# An antibody Fv against a DUF1540 protein from Nocardia ignorata

The surface our antibody covers is mostly loops, where exposed hydrophobic side chains sit among charged groups and accessible backbone. It belongs to a DUF1540 domain-containing protein from Nocardia ignorata.

Here is the target sequence: MAGLVFKCTVSDCSYNHDGCHAYAINVADNNGSADCGTFIPLSIKGGLDTVTSMVGACQRADCLHNRHLECAASDTHVGPGEGEHTARCLTYSAR

And here is the starting Fv: VH: QVQLVQSGAEVKKPGSSVKVSCKASGGTFSRYVLSWVRQAPGQGLEWMGGIFPLRGSTNYAQKFQGRVTITADESTSTAYMELSSLRSEDTAVYYCARLAPGRKRALDIWGQGTMVTVSS VL: DIQMTQSPSTLSASVGDRVTITCRASRDIEEYVAWYQQKPGKAPKLLIYLASRLQSGVPSRFSGSGSGTEFTLTISSLQPDDFATYYCQQRYINSPFTFGGGTKVEIK

Predicted structure:
Amino acid sequence: MAGLVFKCTVSDCSYNHDGCHAYAINVADNNGSADCGTFIPLSIKGGLDTVTSMVGACQRADCLHNRHLECAASDTHVGPGEGEHTARCLTYSAR
Amino acid sequence: QVQLVQSGAEVKKPGSSVKVSCKASGGTFSRYVLSWVRQAPGQGLEWMGGIFPLRGSTNYAQKFQGRVTITADESTSTAYMELSSLRSEDTAVYYCARLAPGRKRALDIWGQGTMVTVSS
Amino acid sequence: DIQMTQSPSTLSASVGDRVTITCRASRDIEEYVAWYQQKPGKAPKLLIYLASRLQSGVPSRFSGSGSGTEFTLTISSLQPDDFATYYCQQRYINSPFTFGGGTKVEIK
Repeated sequence: MAGLVFKCTVSDCSYNHDGCHAYAINVADNNGSADCGTFIPLSIKGGLDTVTSMVGACQRADCLHNRHLECAASDTHVGPGEGEHTARCLTYSAR
Repeated sequence: QVQLVQSGAEVKKPGSSVKVSCKASGGTFSRYVLSWVRQAPGQGLEWMGGIFPLRGSTNYAQKFQGRVTITADESTSTAYMELSSLRSEDTAVYYCARLAPGRKRALDIWGQGTMVTVSS
Repeated sequence: DIQMTQSPSTLSASVGDRVTITCRASRDIEEYVAWYQQKPGKAPKLLIYLASRLQSGVPSRFSGSGSGTEFTLTISSLQPDDFATYYCQQRYINSPFTFGGGTKVEIK
């Protein structure tokens, strides 16, 4: 399916204001973690007012949902990462 | 200002197919997540499926899997829903609607509806 | 699929009445409920999203509440324009859209 960002619970992301408003997010490999590489922790809010965000690229080729470096899951959930000022794809699932 | 305008009413025979169009104006069509929802006379709302034109991805309600095909043409900003093997119980108003932005998970803009009547 | 059980199916009320309509989800769906108003011959109109948030342009006499499995739509003082059919809807994670059966609000 479309890889829509169902919700993001990382409130200090500049793209997150009543859901993710980034055009698309990138899921990056960060030392084995599936991180949201689009995360921006600025004091201002941004993004596109009319967008339903999606996973545009996924570097975690080992994820069950990864198809051609894109996300085949219908919905994705982004939450706090392990480190300070990090965000991760909670939908990630190793094969 | 986003609007969804649908094709006109249709009368069809059982066993045939119908293809309803939904033309979007305003905004960026490829970014819309569009759904098709039908309503039989005097009945409630029933989701049939949806499309995300940017990805070319679709999903269908299990009830309609195998009979419904949803497509999009980005050059004309138009989505289509085709329902095959029509029966009298497919008589309904068919709506297209847009998924609201963000995480609202609601349908904020609706087409005017297309009446499809299936009769002998 | 997640079932939405809406009650009552029909409600008779007078202008000025406080009207409450309920929906019960068959499983926990957090706040992912929307409410729609539909008048005969017209498309549904979004009123409330995320259980309690008012859509732009909707009068403040409409309000929503609930989370988990129990949700309500309230009209604080019914107006003539509010006689219509109301639907709840869920679209929780990895779920198809499903709608409640509707509540027709009629003049008493």

Numbering is sequential along each chain. Antibody residues carry a VH or VL label; the others are the target's. Initially, VH covers the N-terminus, D18, Y23 and the stretch from T50 to V55, while VL reaches F6, K7, D18 and D75.

Every structure and outcome here is a computed prediction, plausible but untested by experiment. Each step mutates the current lead, our best design so far.

## 1. VH R105→H and VL I93→W

We begin with this pair, and the modelled interaction gets weaker. In the current lead, VH R105 in CDR-H3 hydrogen-bonds to the backbone of V5 and F6, and VL I93 in CDR-L3 rests against F6 and D75. The variant cannot be placed reliably, so its contacts are unknown.

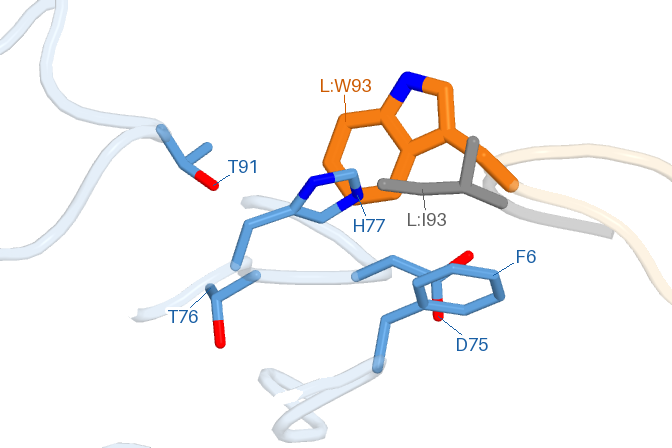
VL I93→W near F6, D75 and H77, with the old side chain gray, the new one orange and target residues blue. In every panel, a dashed line is a polar contact in that particular model; the description keeps to bonds found in a majority of the models.

## 2. VH F52→Y and VH P101→L

These mutations make the modelled interaction much weaker. VH F52 in CDR-H2 lies against L4 and M54, and VH P101 in CDR-H3 against T50 and V51. The new arrangement is uncertain. A hydroxyl may be unwelcome among nonpolar neighbours, or losing proline may loosen the loop.

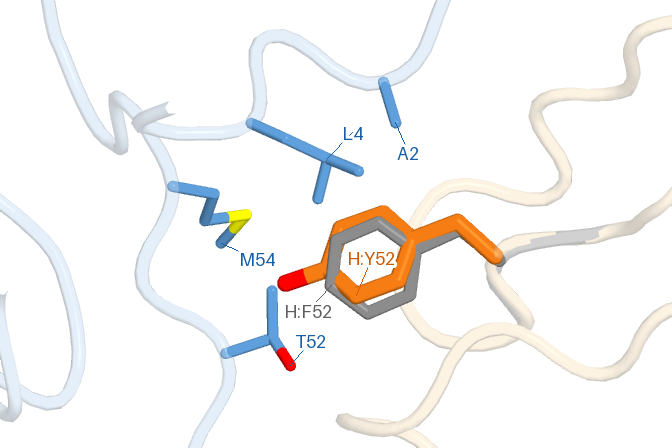
VH F52→Y, overlaid on the earlier pose, near L4 and M54.

## 3. VL Y32→M and VL Y92→I

Replacing both tyrosines greatly weakens the modelled interaction. They reach F6 from CDR-L1 and CDR-L3. We have no dependable pose for their replacements, but aliphatic side chains may cradle that ring less well.

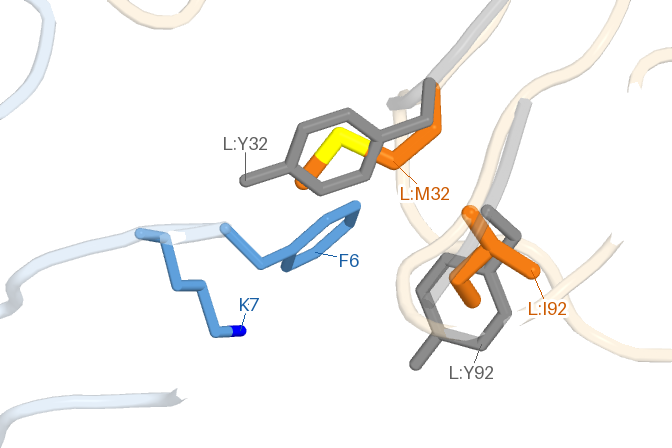
VL Y32→M and VL Y92→I, overlaid on the earlier pose, beside F6 and K7.

## 4. VH P101→M and VL I93→F

Here too the modelled interaction is far weaker. The original residues meet T50 and V51, and F6 and D75, respectively; where the new ones sit is unresolved. As in step 2, losing proline is a suspect, but it does not happen alone.

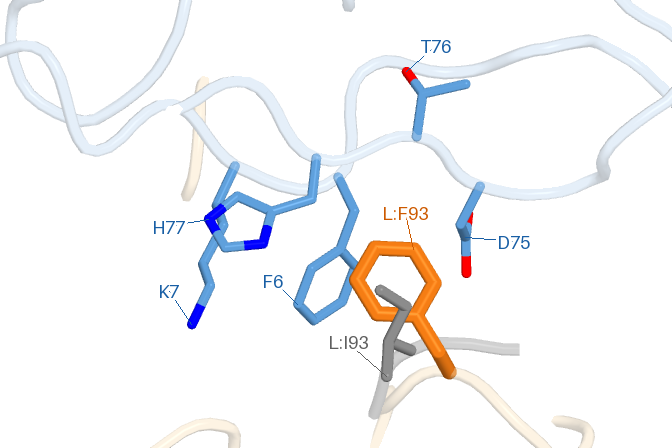
VL I93→F, overlaid on the earlier pose, near F6, D75 and H77.

## 5. VH R103→T and VL I93→Y

With these substitutions, the modelled interaction weakens. VH R103 in CDR-H3 holds D18 through a salt bridge and a backbone hydrogen bond. Threonine lacks the charge, and tyrosine adds bulk near F6, but without a trustworthy pose either explanation remains a guess.

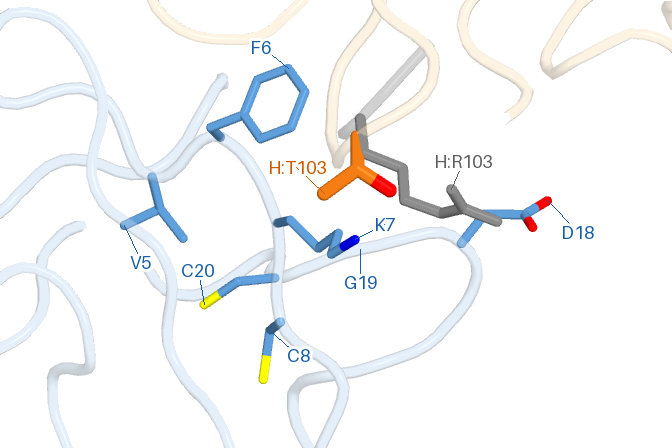
VH R103→T near K7, D18 and G19.

## 6. VL Y32→L and VL Y92→F

This pair gives a much weaker modelled interaction. Both tyrosines contact F6 in the current lead, while the variant finds no clear placement. Keeping a ring at VL 92 alone is apparently insufficient.

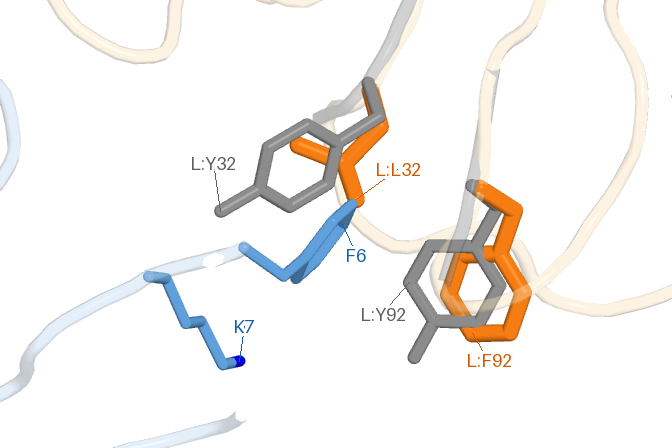
VL Y32→L and VL Y92→F, overlaid on the earlier pose, beside F6 and K7.

## 7. VL Y49→K and VL L50→F

The modelled interaction weakens sharply when these neighbours change. VL Y49 in the framework and VL L50 in CDR-L2 only graze D18, and the variant's position is uncertain. Such light contacts do not explain the loss.

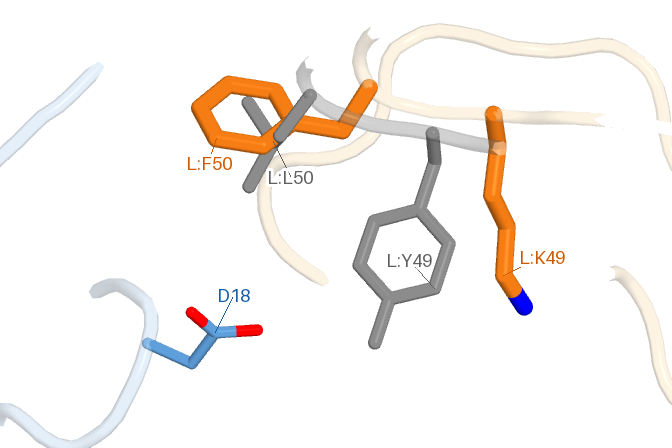
VL Y49→K and VL L50→F beside D18.

## 8. VH F52→I, VH A100→L and VL I93→N

Together, these leave the modelled interaction far weaker. They remove the ring beside L4 and M54, enlarge a CDR-H3 residue whose backbone bonds to T52, and replace a nonpolar neighbour of F6 with a polar one. Any could matter, and no reliable pose emerges. The starting design remains the current lead.

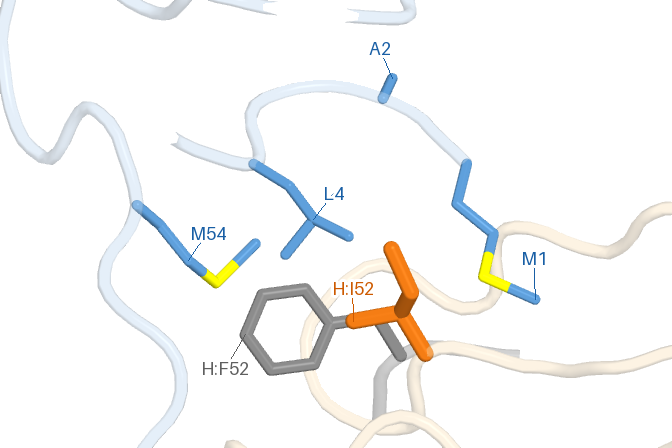
VH F52→I near L4 and M54.

## 9. VH Y32→N and VH R103→P

With this pair, the modelled interaction gets stronger. VH P103 gives up the salt bridge and backbone hydrogen bond to D18, but stays against D18 and G19 and reaches H21. VH 32, in CDR-H1, has no persistent target contact before or after.

Nearby, VH R31 gains a hydrogen bond to Y23 and contact with M54, while VH F52 loses L4 and VL N94 loses its bond to S74. CDR-H1 may be settling differently, though we cannot separate the mutations. Both carry forward.

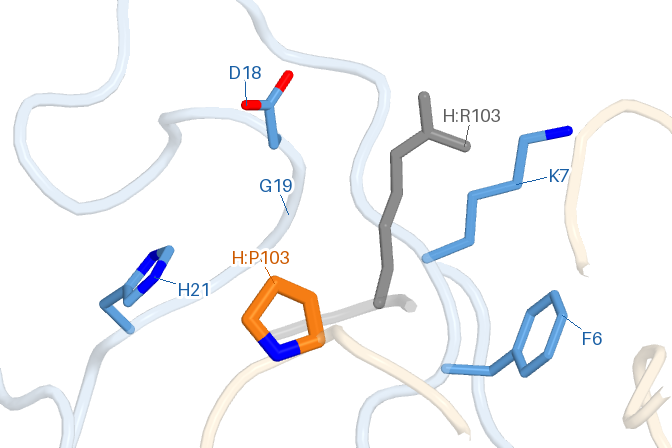
VH R103→P near D18, G19 and H21.

## 10. VH R31→K, VH L54→F and VH N59→F

These three strengthen the modelled interaction further. VH K31 keeps contact with V51 and Y23, including the bond to Y23's backbone, but loses M54 and the bond to Y23's side chain. It bonds backbone to backbone with T52, as VH A100 loses its bond there. In CDR-H2, VH F54 takes over leucine's contact with M54, and VH F59 meets A2, where asparagine had no lasting partner.

Elsewhere, VH T28 reaches V51, VH N32 bonds to T50's backbone, and VH F52 regains L4. The benefit may therefore be spread across both loops. All three mutations join the current lead.

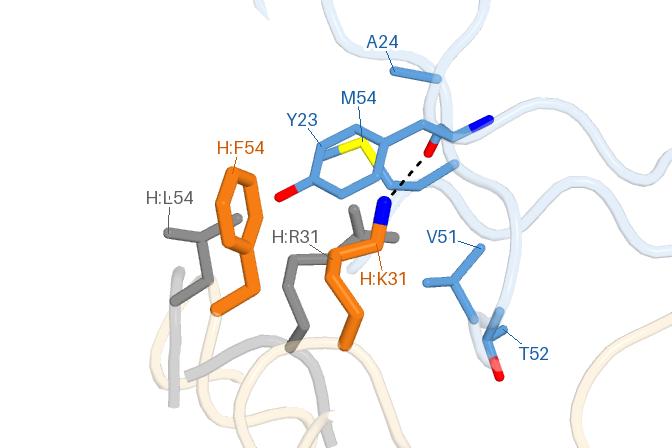
VH R31→K and VH L54→F near Y23, V51, T52 and M54.

## 11. VH P103→R and VH R105→A

Restoring one arginine and removing another makes the modelled interaction stronger. VH R103 recovers its backbone bond to D18, though not the salt bridge, and adds contact with K7. VH A105 loses the bonds to the V5 and F6 backbone and only brushes F6. Meanwhile, VH F54 gains Y23.

The long side chain at VH 105 thus looks dispensable here, and proline may not have driven step 9's gain. We keep both mutations.

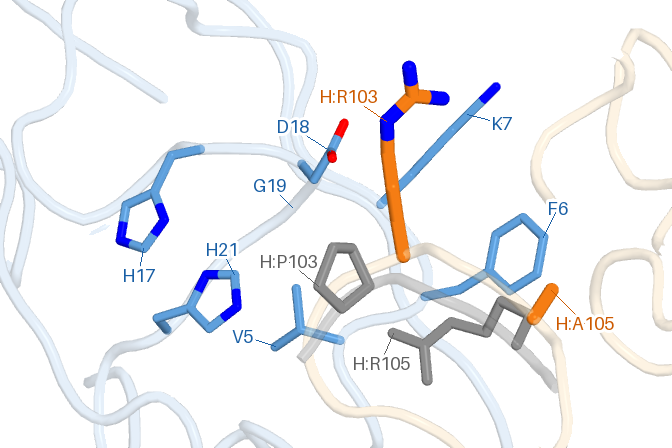
VH P103→R and VH R105→A near F6, K7, D18 and G19.

## 12. VH R55→F and VH A100→Q

A much weaker modelled interaction follows these changes. VH R55 in CDR-H2 forms a salt bridge with E70 and hydrogen-bonds to the backbone of A2, V55 and C71. Phenylalanine touches M1, A2 and M54 but can supply none of those polar bonds.

VH Q100 loses alanine's faint contact with T52, and other contacts with T50, L4 and Y23 disappear. New contacts from VH K104 to V5, F6 and T52 do not compensate.

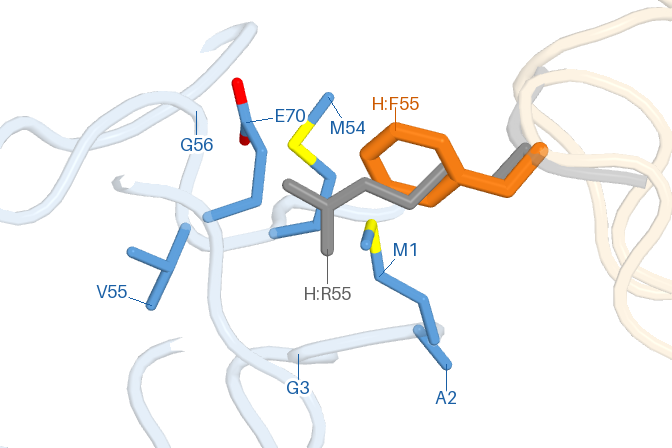
VH R55→F near A2, M54, V55 and E70.

## 13. VH V33→A and VL I93→E

This combination weakens the modelled interaction greatly. In the current lead, VH V33 in CDR-H1 touches L4, and VL I93 lies against F6, D75 and H77. The new geometry is unresolved, but alanine may leave a gap, and glutamate may repel D75.

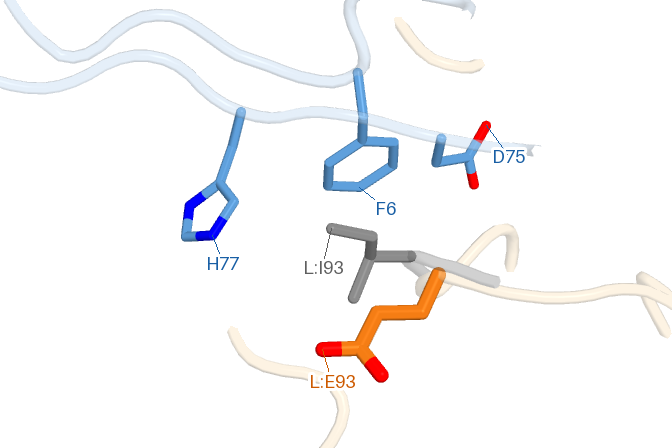
VL I93→E, overlaid on the earlier pose, near F6, D75 and H77.

## 14. VH K31→N and VH R55→Y

The modelled interaction becomes far weaker with this pair. VH N31 retains most of lysine's contacts but drops the bond to Y23's backbone. VH Y55 keeps only M54, losing arginine's whole polar network, which seems the likelier cause. VH T28 also slips off V51, and VH F54 off Y23.

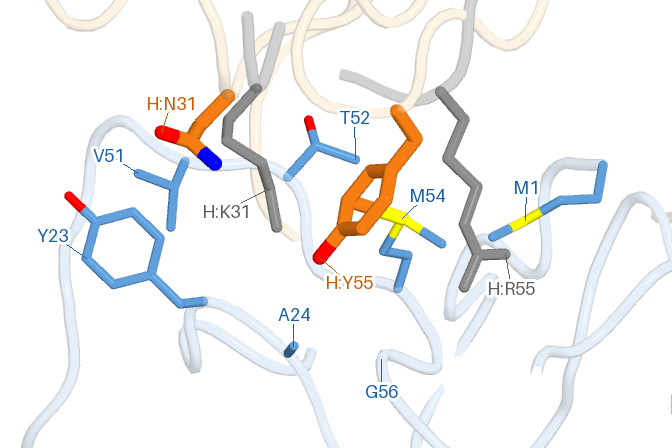
VH K31→N and VH R55→Y near Y23, V51, T52 and M54.

## 15. VH R55→H and VL I93→H

Two histidines leave the modelled interaction much weaker. VL H93 preserves contact with F6, D75 and H77. VH H55 bonds to M1's backbone and touches A2, but arginine's network is gone, perhaps because histidine is shorter and mostly neutral. VH F59 also loses A2, and VH T28 its bond to T50. The current lead stands.

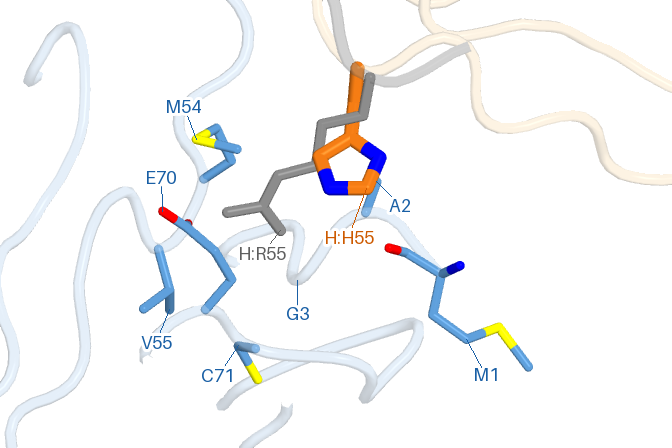
VH R55→H near M1, A2, V55, E70 and C71.

## What this target wants from a binder

The best design comes from step 11, and its modelled interaction is far stronger than at the start. It carries VH R31→K, VH Y32→N, VH L54→F, VH N59→F and VH R105→A, and its interface is predicted with confidence.

Here is its sequence: VH: QVQLVQSGAEVKKPGSSVKVSCKASGGTFSKNVLSWVRQAPGQGLEWMGGIFPFRGSTFYAQKFQGRVTITADESTSTAYMELSSLRSEDTAVYYCARLAPGRKAALDIWGQGTMVTVSS VL: DIQMTQSPSTLSASVGDRVTITCRASRDIEEYVAWYQQKPGKAPKLLIYLASRLQSGVPSRFSGSGSGTEFTLTISSLQPDDFATYYCQQRYINSPFTFGGGTKVEIK

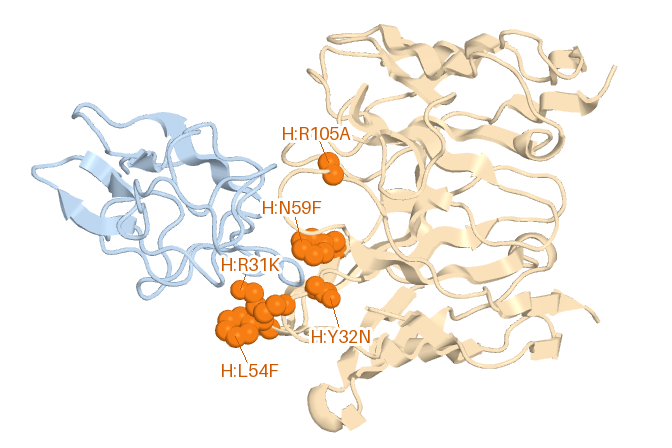
The whole final complex, with the target pale blue, the binder pale orange and side chains that differ from the start as orange spheres.

Because mutations always come in groups here, preferences at single positions are inferences. Most clearly, the predictions favor arginine at VH 55, where it reaches both E70 and the target backbone. Around it, they favor phenylalanines at VH 52, 54 and 59 and valine at VH 33, covering A2, L4, Y23 and M54. Polar VH T28, VH K31 and VH N32 supply hydrogen bonds along Y23, T50 and T52. In CDR-H3, the preferred combination is proline at VH 101, arginine at VH 103 and a small residue at VH 105.

On the light chain, the predictions favor keeping the tyrosines at VL 32 and 92 and isoleucine at VL 93 around F6, and VL Y49 and VL L50 near D18. Complementary charges complete the interface: VL E30 with K7, VL R53 with D18, and VL R91 with D75.

The changes to avoid, on these predictions, are rings in place of VH R55, replacements for VH F52 or VH P101, aliphatic residues at VL 32, and bulky aromatic or polar residues at VL 93.